# Reviewing a minibinder against a cytoplasmic protein

The binder covers a largely helical surface of its target, a cytoplasmic protein or possibly one domain of it. A target helix runs through the site, offering a nonpolar patch among lysines and arginines, with aromatic side chains and loops on either side.

Target sequence: MPYPDFVKSAQCLDNKRLGKQRVECLQILKALTIPDYGWKNHPIVKMWKGYESLLCIYGIKMSEEWIKRGYRDTMLNRYNSPLITNEEVIVLSKHIEPYPVLYPFWFGNKSFHLSHQSNLLRKDYAHYSKFFIDVPNDLPYQWYNPETKLFYTTK

Starting binder, 88 residues: SIEDRFFMALIQIVEFEDNEEEVIKIYQKAERAFEELSDEDKLELAEELLSMVEVTSDPDDSPEIRRERREARQLLEEVRRELRRRRR

Backbone model:
Amino acid sequence: MPYPDFVKSAQCLDNKRLGKQRVECLQILKALTIPDYGWKNHPIVKMWKGYESLLCIYGIKMSEEWIKRGYRDTMLNRYNSPLITNEEVIVLSKHIEPYPVLYPFWFGNKSFHLSHQSNLLRKDYAHYSKFFIDVPNDLPYQWYNPETKLFYTTK
Amino acid sequence: SIEDRFFMALIQIVEFEDNEEEVIKIYQKAERAFEELSDEDKLELAEELLSMVEVTSDPDDSPEIRRERREARQLLEEVRRELRRRRR
């Protein structure tokens, strides 16, 4: 997530990353909500634990941008599926929380988002150099561990 | 489910393909297959992706990329096995 803004993050992603992110959001949600899902211990799943409604909003914004770019999307309807039991109420254009909104601790952390911008610059410099001005392309990718309450890198 | 395993493998595999247009085609094929859905179309796509996993293999891949490749292969082999079982 390059920005602490879902729509801005969706709009800046190249087609390859946007396509991946919209599918990945649904997989993360399934790992959080379905017993015995195979991805439960992945760092990205741990980072969203307890923020499933916010994750659904993020995934919907990714799918909406994909559709806006003219591509077929099947992920959006799956957020409305009965199989996403506790989250179907988050049918999400109606889950507007005026106050208070609880965000994960990593959301809005400048160093965290900068490291994600840096990673995107490494993946497609020509595309991302237009959005991420004066951002180094060599920052280690940051994760957040909610159990230790520490940001970390995988090196 | 086989759909979940397929898409879990897919998001790893797209990092192995540098061509954006090919990645978009793969997503469009996958979503069509699992929406409209003959098991034969799903099987053909699973076999195509397994071939892509092998063809994109590089001796200079990092240990992390090699691990991701093994995981994607395993998921797709499970999908292929189940789809072949359904075919008889």

All structures and binding effects described here come from computation, and none has been measured experimentally.

The starting design meets the target with its first two helices. From helix 1, Phe7 and Ile11 rest on target Val23, and Met8 lies against target Tyr37 and Trp39. From helix 2, Tyr27 covers target Gly19, and Ile24 touches target Asn15 and Tyr71. Around them, acidic binder residues pair with the target's basic side chains.

## 1. Tryptophan in place of Val14

With tryptophan in place of Val14, near the end of binder helix 1, the design ranks lower than the start. Val14 hydrogen bonds through its backbone to target Lys16, whereas the variant cannot be placed reliably on the target. The indole is probably too large to fit so close to the target helix. Valine stays.

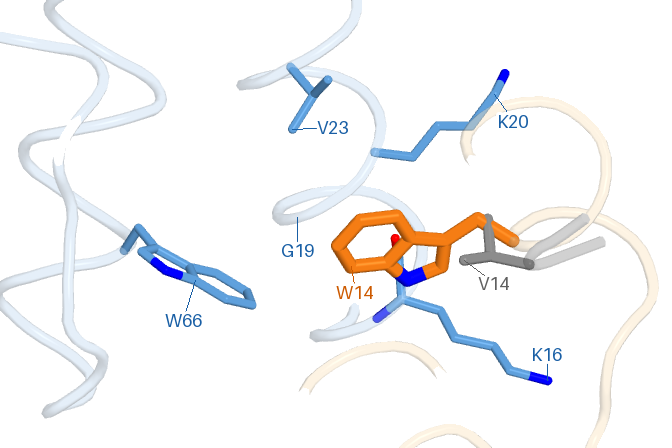
Tryptophan (orange) in place of binder Val14 (gray), with target Lys16, Gly19, Lys20, Val23 and Trp66 in blue. Dashes in these pictures mark polar contacts in a single prediction; a bond that most other predictions lack is treated as absent in the text.

## 2. Tyrosine in place of Glu17

Tyrosine in place of Glu17, in the loop between the binder's first two helices, leaves the ranking about level. Both residues make the same backbone hydrogen bond to target Lys16, which suggests that the main chain does the work here. The start remains the running best.

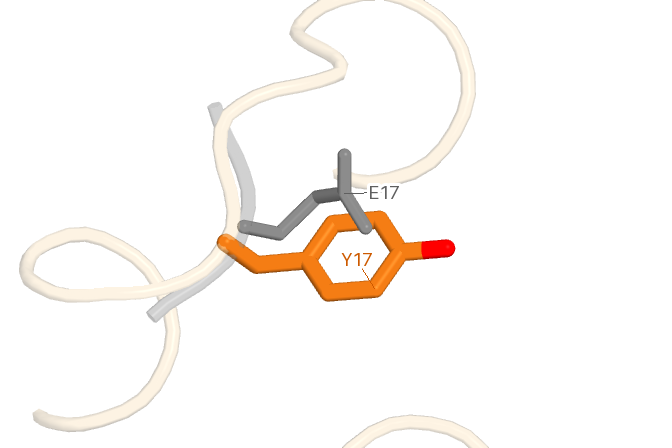
Tyrosine in place of binder Glu17, with no target residue near enough to draw.

## 3. Serine in place of Asp41

The design with serine in place of Asp41 scores about the same as the running best and is set aside. This position is on binder helix 3, where neither side chain keeps a contact with the target.

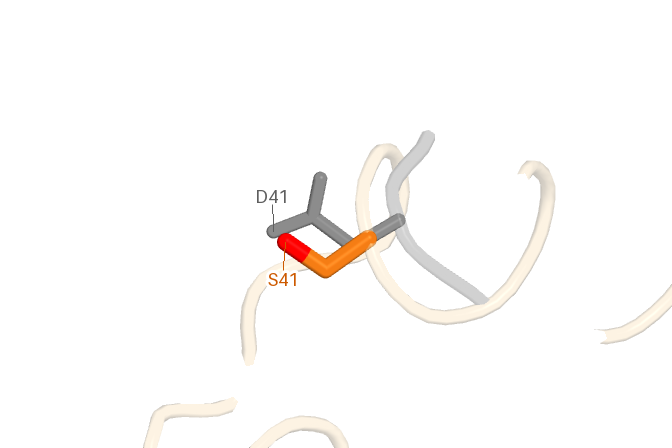
Serine in place of binder Asp41, with no target residue in drawing range.

## 4. Arginine in place of Tyr27

Arginine in place of Tyr27, on binder helix 2, is predicted to impair binding severely. The tyrosine lies against target Gly19, Val23 and Trp66 and hydrogen bonds to the backbone of target Lys20. With arginine, no dependable binding arrangement emerges. A glycine leaves an open patch on a helix that a flat ring can cover, and a flexible cation is likely a poor substitute, especially amid basic target residues. Tyrosine is kept.

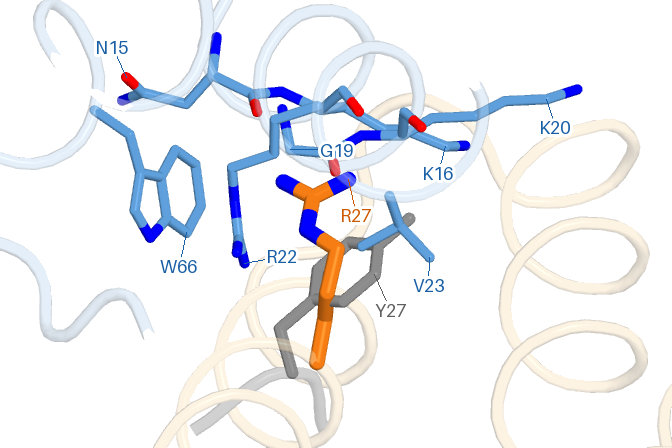
Arginine in place of binder Tyr27, overlaid on the earlier design's pose, with target residues including Gly19, Lys20, Val23 and Trp66.

## 5. Glutamate in place of Gln28

Glutamate in place of Gln28, also on binder helix 2, makes no appreciable difference to the ranking. Glutamine leans on target Arg72 and hydrogen bonds to its backbone, while glutamate holds no lasting contact. Either those interactions contribute little, or general attraction to the basic surface offsets their loss. The running best is unchanged.

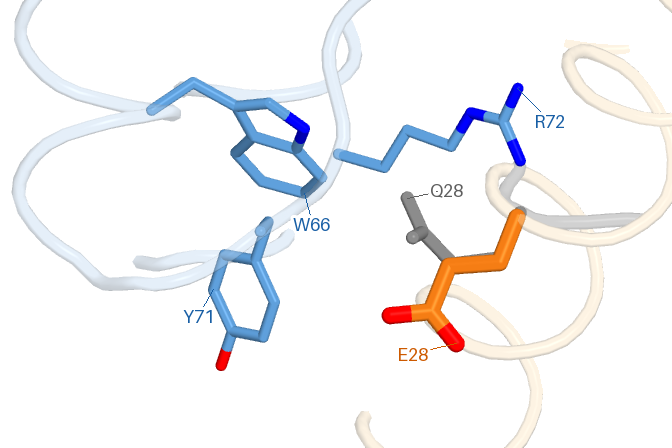
Glutamate in place of binder Gln28, shown with target Trp66, Tyr71 and Arg72.

## 6. Valine in place of Ile24

With valine in place of Ile24 on binder helix 2, the design scores above the running best. Valine keeps the contacts with target Asn15 and Tyr71 and adds target Trp66, while binder Glu20 gains a hydrogen bond to the backbone of target Asn15. Trimming one carbon while staying nonpolar may let the helix settle closer. This design becomes the running best.

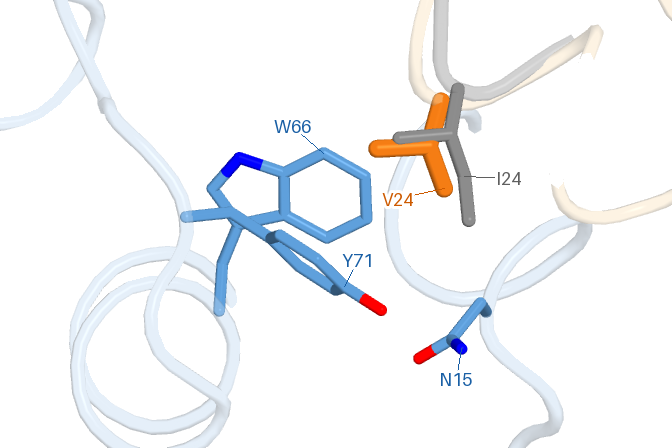
Valine in place of binder Ile24, beside target Asn15, Trp66 and Tyr71.

## 7. Glutamate in place of Phe7

The design carrying glutamate in place of Phe7, on binder helix 1, is predicted to bind worse. Phenylalanine sits on target Val23 and Met75. Glutamate keeps the valine contact, hydrogen bonds to target Gln27 and forms salt bridges with target Lys30 and Arg78, but leaves the methionine.

Binder Glu3 meanwhile loses its own bridge to target Arg78, and packing shifts nearby, with binder Ile11 leaving target Trp39 and binder Tyr27 leaving target Val23. The new polar contacts apparently do not repay the lost nonpolar cover, and Phe7 stays.

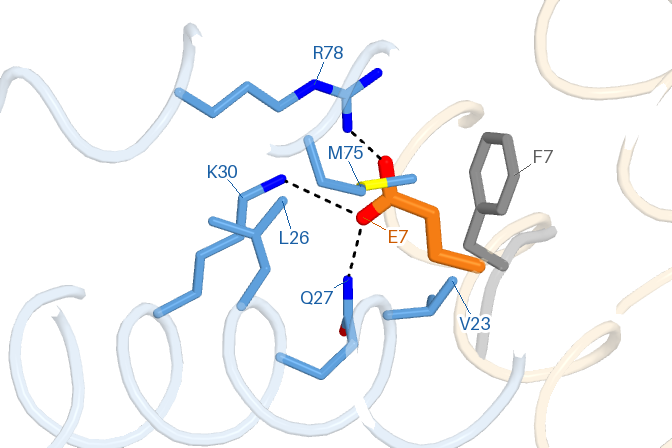
Glutamate in place of binder Phe7, among target Val23, Gln27, Lys30, Met75 and Arg78.

## 8. Arginine in place of Glu64

Arginine in place of Glu64, on binder helix 4, ranks alongside the running best and is not adopted. The glutamate only grazes target Lys155, and arginine finds no stable partner. The position seems too peripheral for a charge reversal to matter.

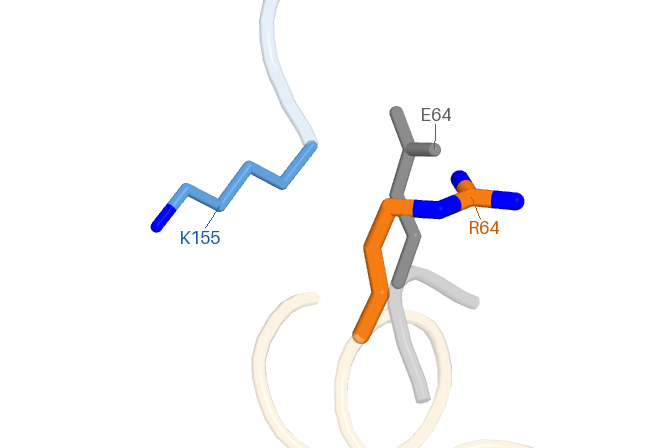
Arginine in place of binder Glu64, shown with target Lys155.

## 9. Tyrosine in place of Val23

With tyrosine in place of the binder's Val23, on helix 2, the design scores far below the running best. Valine nestles against target Lys16, but the tyrosine variant has no trustworthy docked structure. The ring may crowd that lysine or disturb the fit between the binder's helices, though there are no new contacts to check this against. Valine is retained.

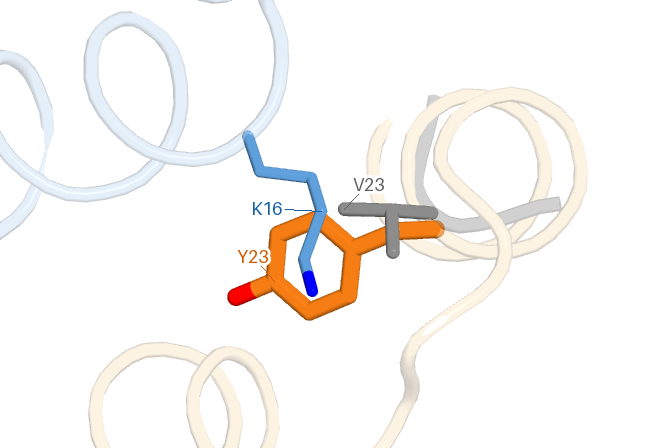
Tyrosine in place of binder Val23, next to target Lys16.

## 10. Leucine in place of Phe7

Leucine in place of Phe7 on binder helix 1 ranks lower than the running best. It still reaches target Val23 and Met75 and also touches target Gln27. However, binder Glu31 slips off target Met75, and binder Glu20 loses a hydrogen bond to target Asn15. Taken with the glutamate result, this suggests that the site prefers a broad aromatic ring and that nonpolar character alone is insufficient. The substitution is dropped.

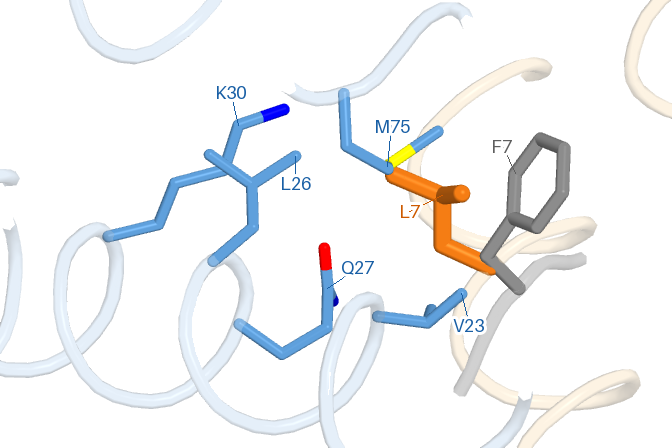
Leucine in place of binder Phe7, with target Val23, Leu26, Gln27, Lys30 and Met75.

## 11. Leucine in place of Lys29

Putting leucine in place of Lys29, on binder helix 2, is predicted to impair binding. Neither residue stays in touch with the target. Elsewhere, binder Val14 loses its backbone bond to target Lys16 and binder Tyr27 leaves target Val23, while binder Gln28 and Arg32 gain packing on target Tyr71 and Arg72, respectively. The binder may sit differently, but no direct contact explains the result. Lysine stays.

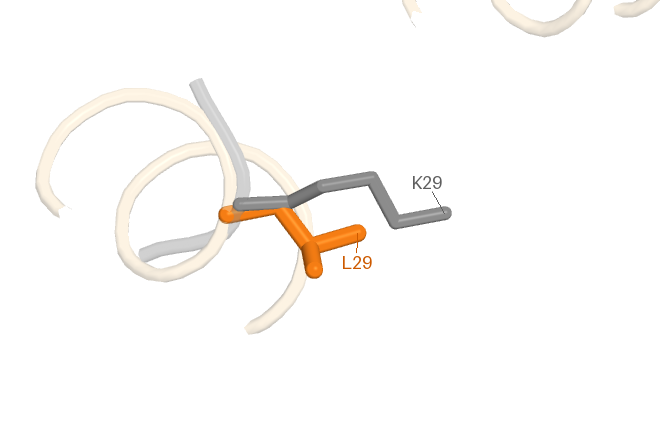
Leucine in place of binder Lys29, with no target residue close enough to show.

## 12. Aspartate in place of Glu36

Aspartate in place of Glu36, late in binder helix 2, leaves predicted binding essentially unchanged. Both acids form a salt bridge with target Arg72, whose flexible side chain can presumably accommodate either length. The running best keeps glutamate.

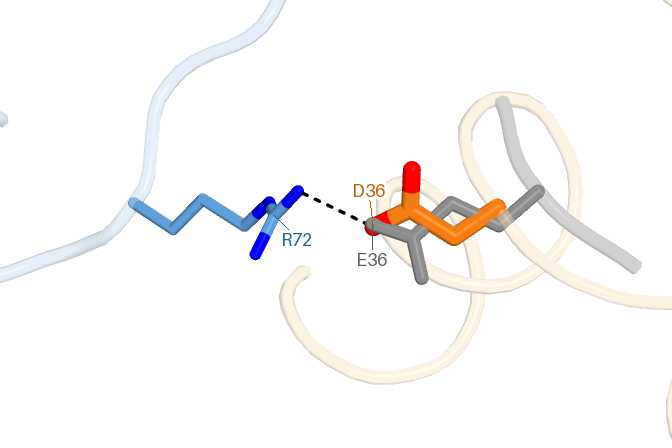
Aspartate in place of binder Glu36, beside target Arg72.

## 13. Alanine in place of Gln28

The design with alanine in place of Gln28, on binder helix 2, scores below the running best and is discarded. The packing and hydrogen bond at target Arg72 disappear, and binder Val24 loses target Trp66. Glutamate gives up the same arginine contacts without penalty, albeit in the Ile24 background, so their loss is an incomplete explanation. A longer side chain may support neighboring packing, or glutamate's charge may compensate in a way alanine cannot.

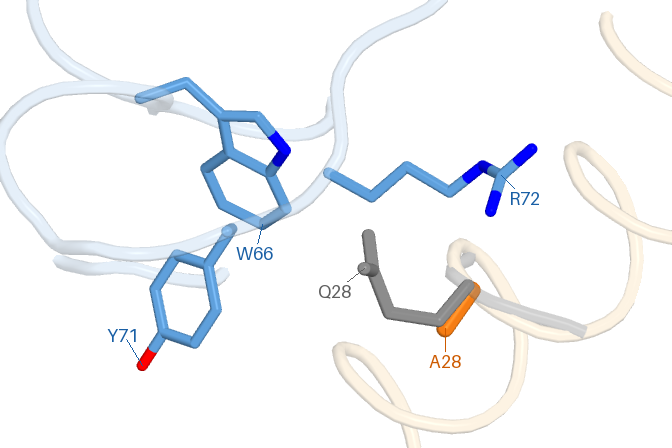
Alanine in place of binder Gln28, shown with target Trp66, Tyr71 and Arg72.

## 14. Aspartate in place of Glu15

With aspartate in place of Glu15, at the end of helix 1, the binder is predicted to bind worse. Glutamate forms salt bridges with target Arg17, Lys20 and Lys123, of which aspartate keeps only Lys20. The charge is the same, so the likely cause is reach: the shorter acid cannot span this basic cluster. Glu15 remains.

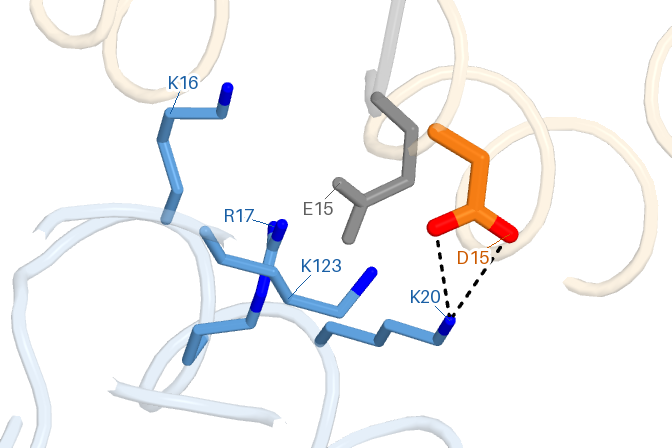
Aspartate in place of binder Glu15, with target Lys16, Arg17, Lys20 and Lys123.

## 15. Arginine in place of Met8

Arginine in place of Met8, on binder helix 1, ranks higher than the running best. Methionine lies against target Tyr37 and Trp39. Arginine keeps the tryptophan and trades the tyrosine for target Gln27, while binder Gln28 picks up target Tyr71. No salt bridge appears, so the benefit may come from a long side chain that packs along the indole while its charged tip stays solvated. Arg8 joins Val24 in the running best.

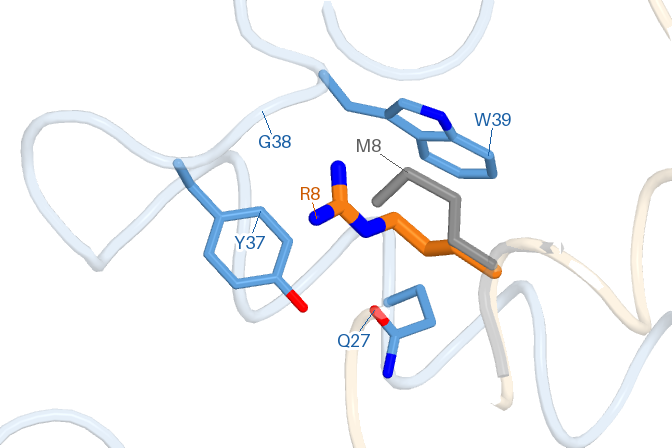
Arginine in place of binder Met8, near target Gln27, Tyr37, Gly38 and Trp39.

## 16. Tyrosine in place of Arg8

At the same binder position, tyrosine in place of Arg8 scores far below the running best. Tyrosine touches target Trp39 and hydrogen bonds to it, but gives up target Gln27. Binder Asp4 also loses target Tyr37, and binder Tyr27 loses target Val23. A rigid ring plausibly fits beside this target loop less easily than flexible methionine or arginine, despite the added hydrogen bond. Arginine is kept.

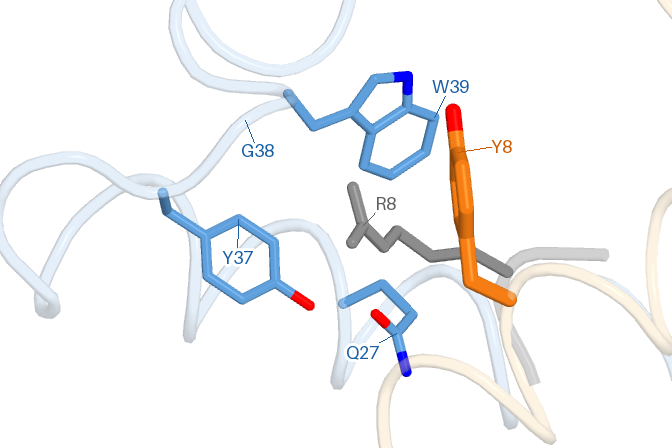
Tyrosine in place of binder Arg8, near target Gln27, Tyr37, Gly38 and Trp39.

## 17. Tyrosine in place of Glu20

Tyrosine in place of Glu20, early in binder helix 2, is predicted to impair binding greatly. Glutamate rests on target Asn15 and hydrogen bonds to its backbone, although it lies near the like charge of target Asp14. Tyrosine removes that repulsion and still touches the asparagine, but the hydrogen bond goes. Binder Val24 also parts from target Asn15 and Trp66, and binder Gln28 from target Tyr71, as though the ring props the helix away. Glu20 stays.

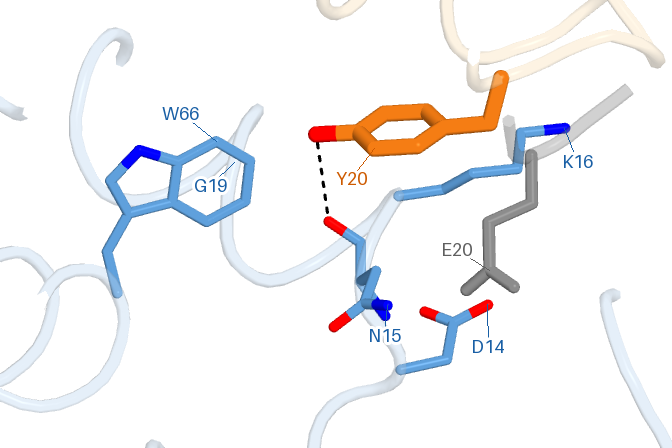
Tyrosine in place of binder Glu20, with target Asp14, Asn15, Lys16, Gly19 and Trp66.

## 18. Alanine in place of Val14

Alanine in place of Val14, on binder helix 1, is predicted to improve binding. In the running best, valine presses on target Lys16, Arg17 and Lys20. Alanine keeps the backbone hydrogen bond to target Lys16 and packs only against target Lys20, while binder Glu20 gains a hydrogen bond to the backbone of target Lys16. Since tryptophan ranks lower here, a reasonable inference is that a small side chain allows a closer approach. The substitution is carried forward.

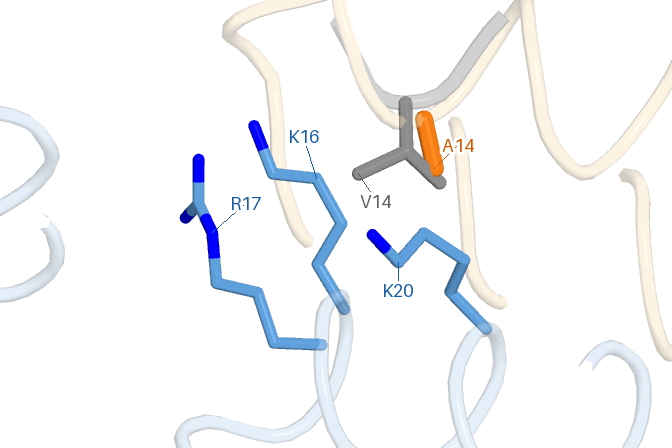
Alanine in place of binder Val14, beside target Lys16, Arg17 and Lys20.

## The resulting design

The best design overall combines arginine in place of Met8, alanine in place of Val14 and valine in place of Ile24. It ranks far higher than the start, and its interface is predicted with confidence.

Final binder sequence: SIEDRFFRALIQIAEFEDNEEEVVKIYQKAERAFEELSDEDKLELAEELLSMVEVTSDPDDSPEIRRERREARQLLEEVRRELRRRRR

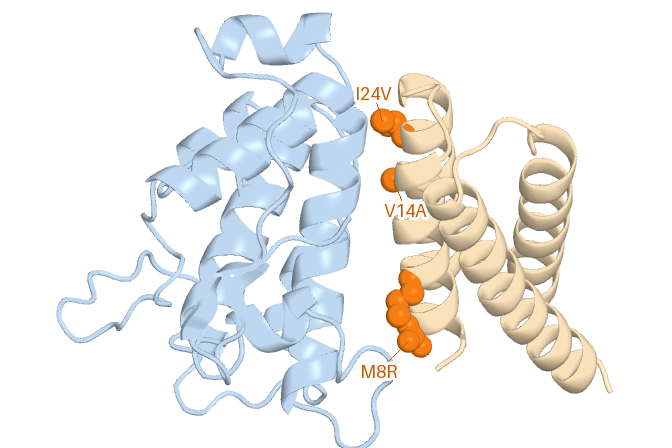
The final complex, with the target in pale blue, the binder in pale orange and the substituted Arg8, Ala14 and Val24 side chains as orange spheres.

## What this target wants from a binder

The predictions favor a nonpolar center in which binder Phe7, Ile11 and Tyr27 gather around target Val23. Rings are preferred at binder positions 7 and 27 over the alternatives tried, while Ile11 is supported by its contacts alone. Near target Asn15 and Lys16, compact side chains do best: alanine at binder position 14 and valine at 23 and 24. Beside target Trp39, binder position 8 favors a long, flexible residue, with arginine ahead of methionine.

Around this center, the predictions favor the full reach of binder Glu15 toward target Lys20 and Lys123, glutamate over tyrosine at binder position 20, and glutamine or glutamate over alanine at 28. Either acid serves at binder position 36. Binder Glu3, Asp4, Glu31 and Glu35 complement the basic surface in the model, though their importance is untested.

The changes to avoid are large rings at binder positions 8, 14, 20 and 23, and charged replacements for the central aromatics. Binder Lys29 is also better kept than turned to leucine, despite lacking a target partner. On this surface, a new hydrogen bond or salt bridge is not enough to improve predicted binding when nearby packing suffers.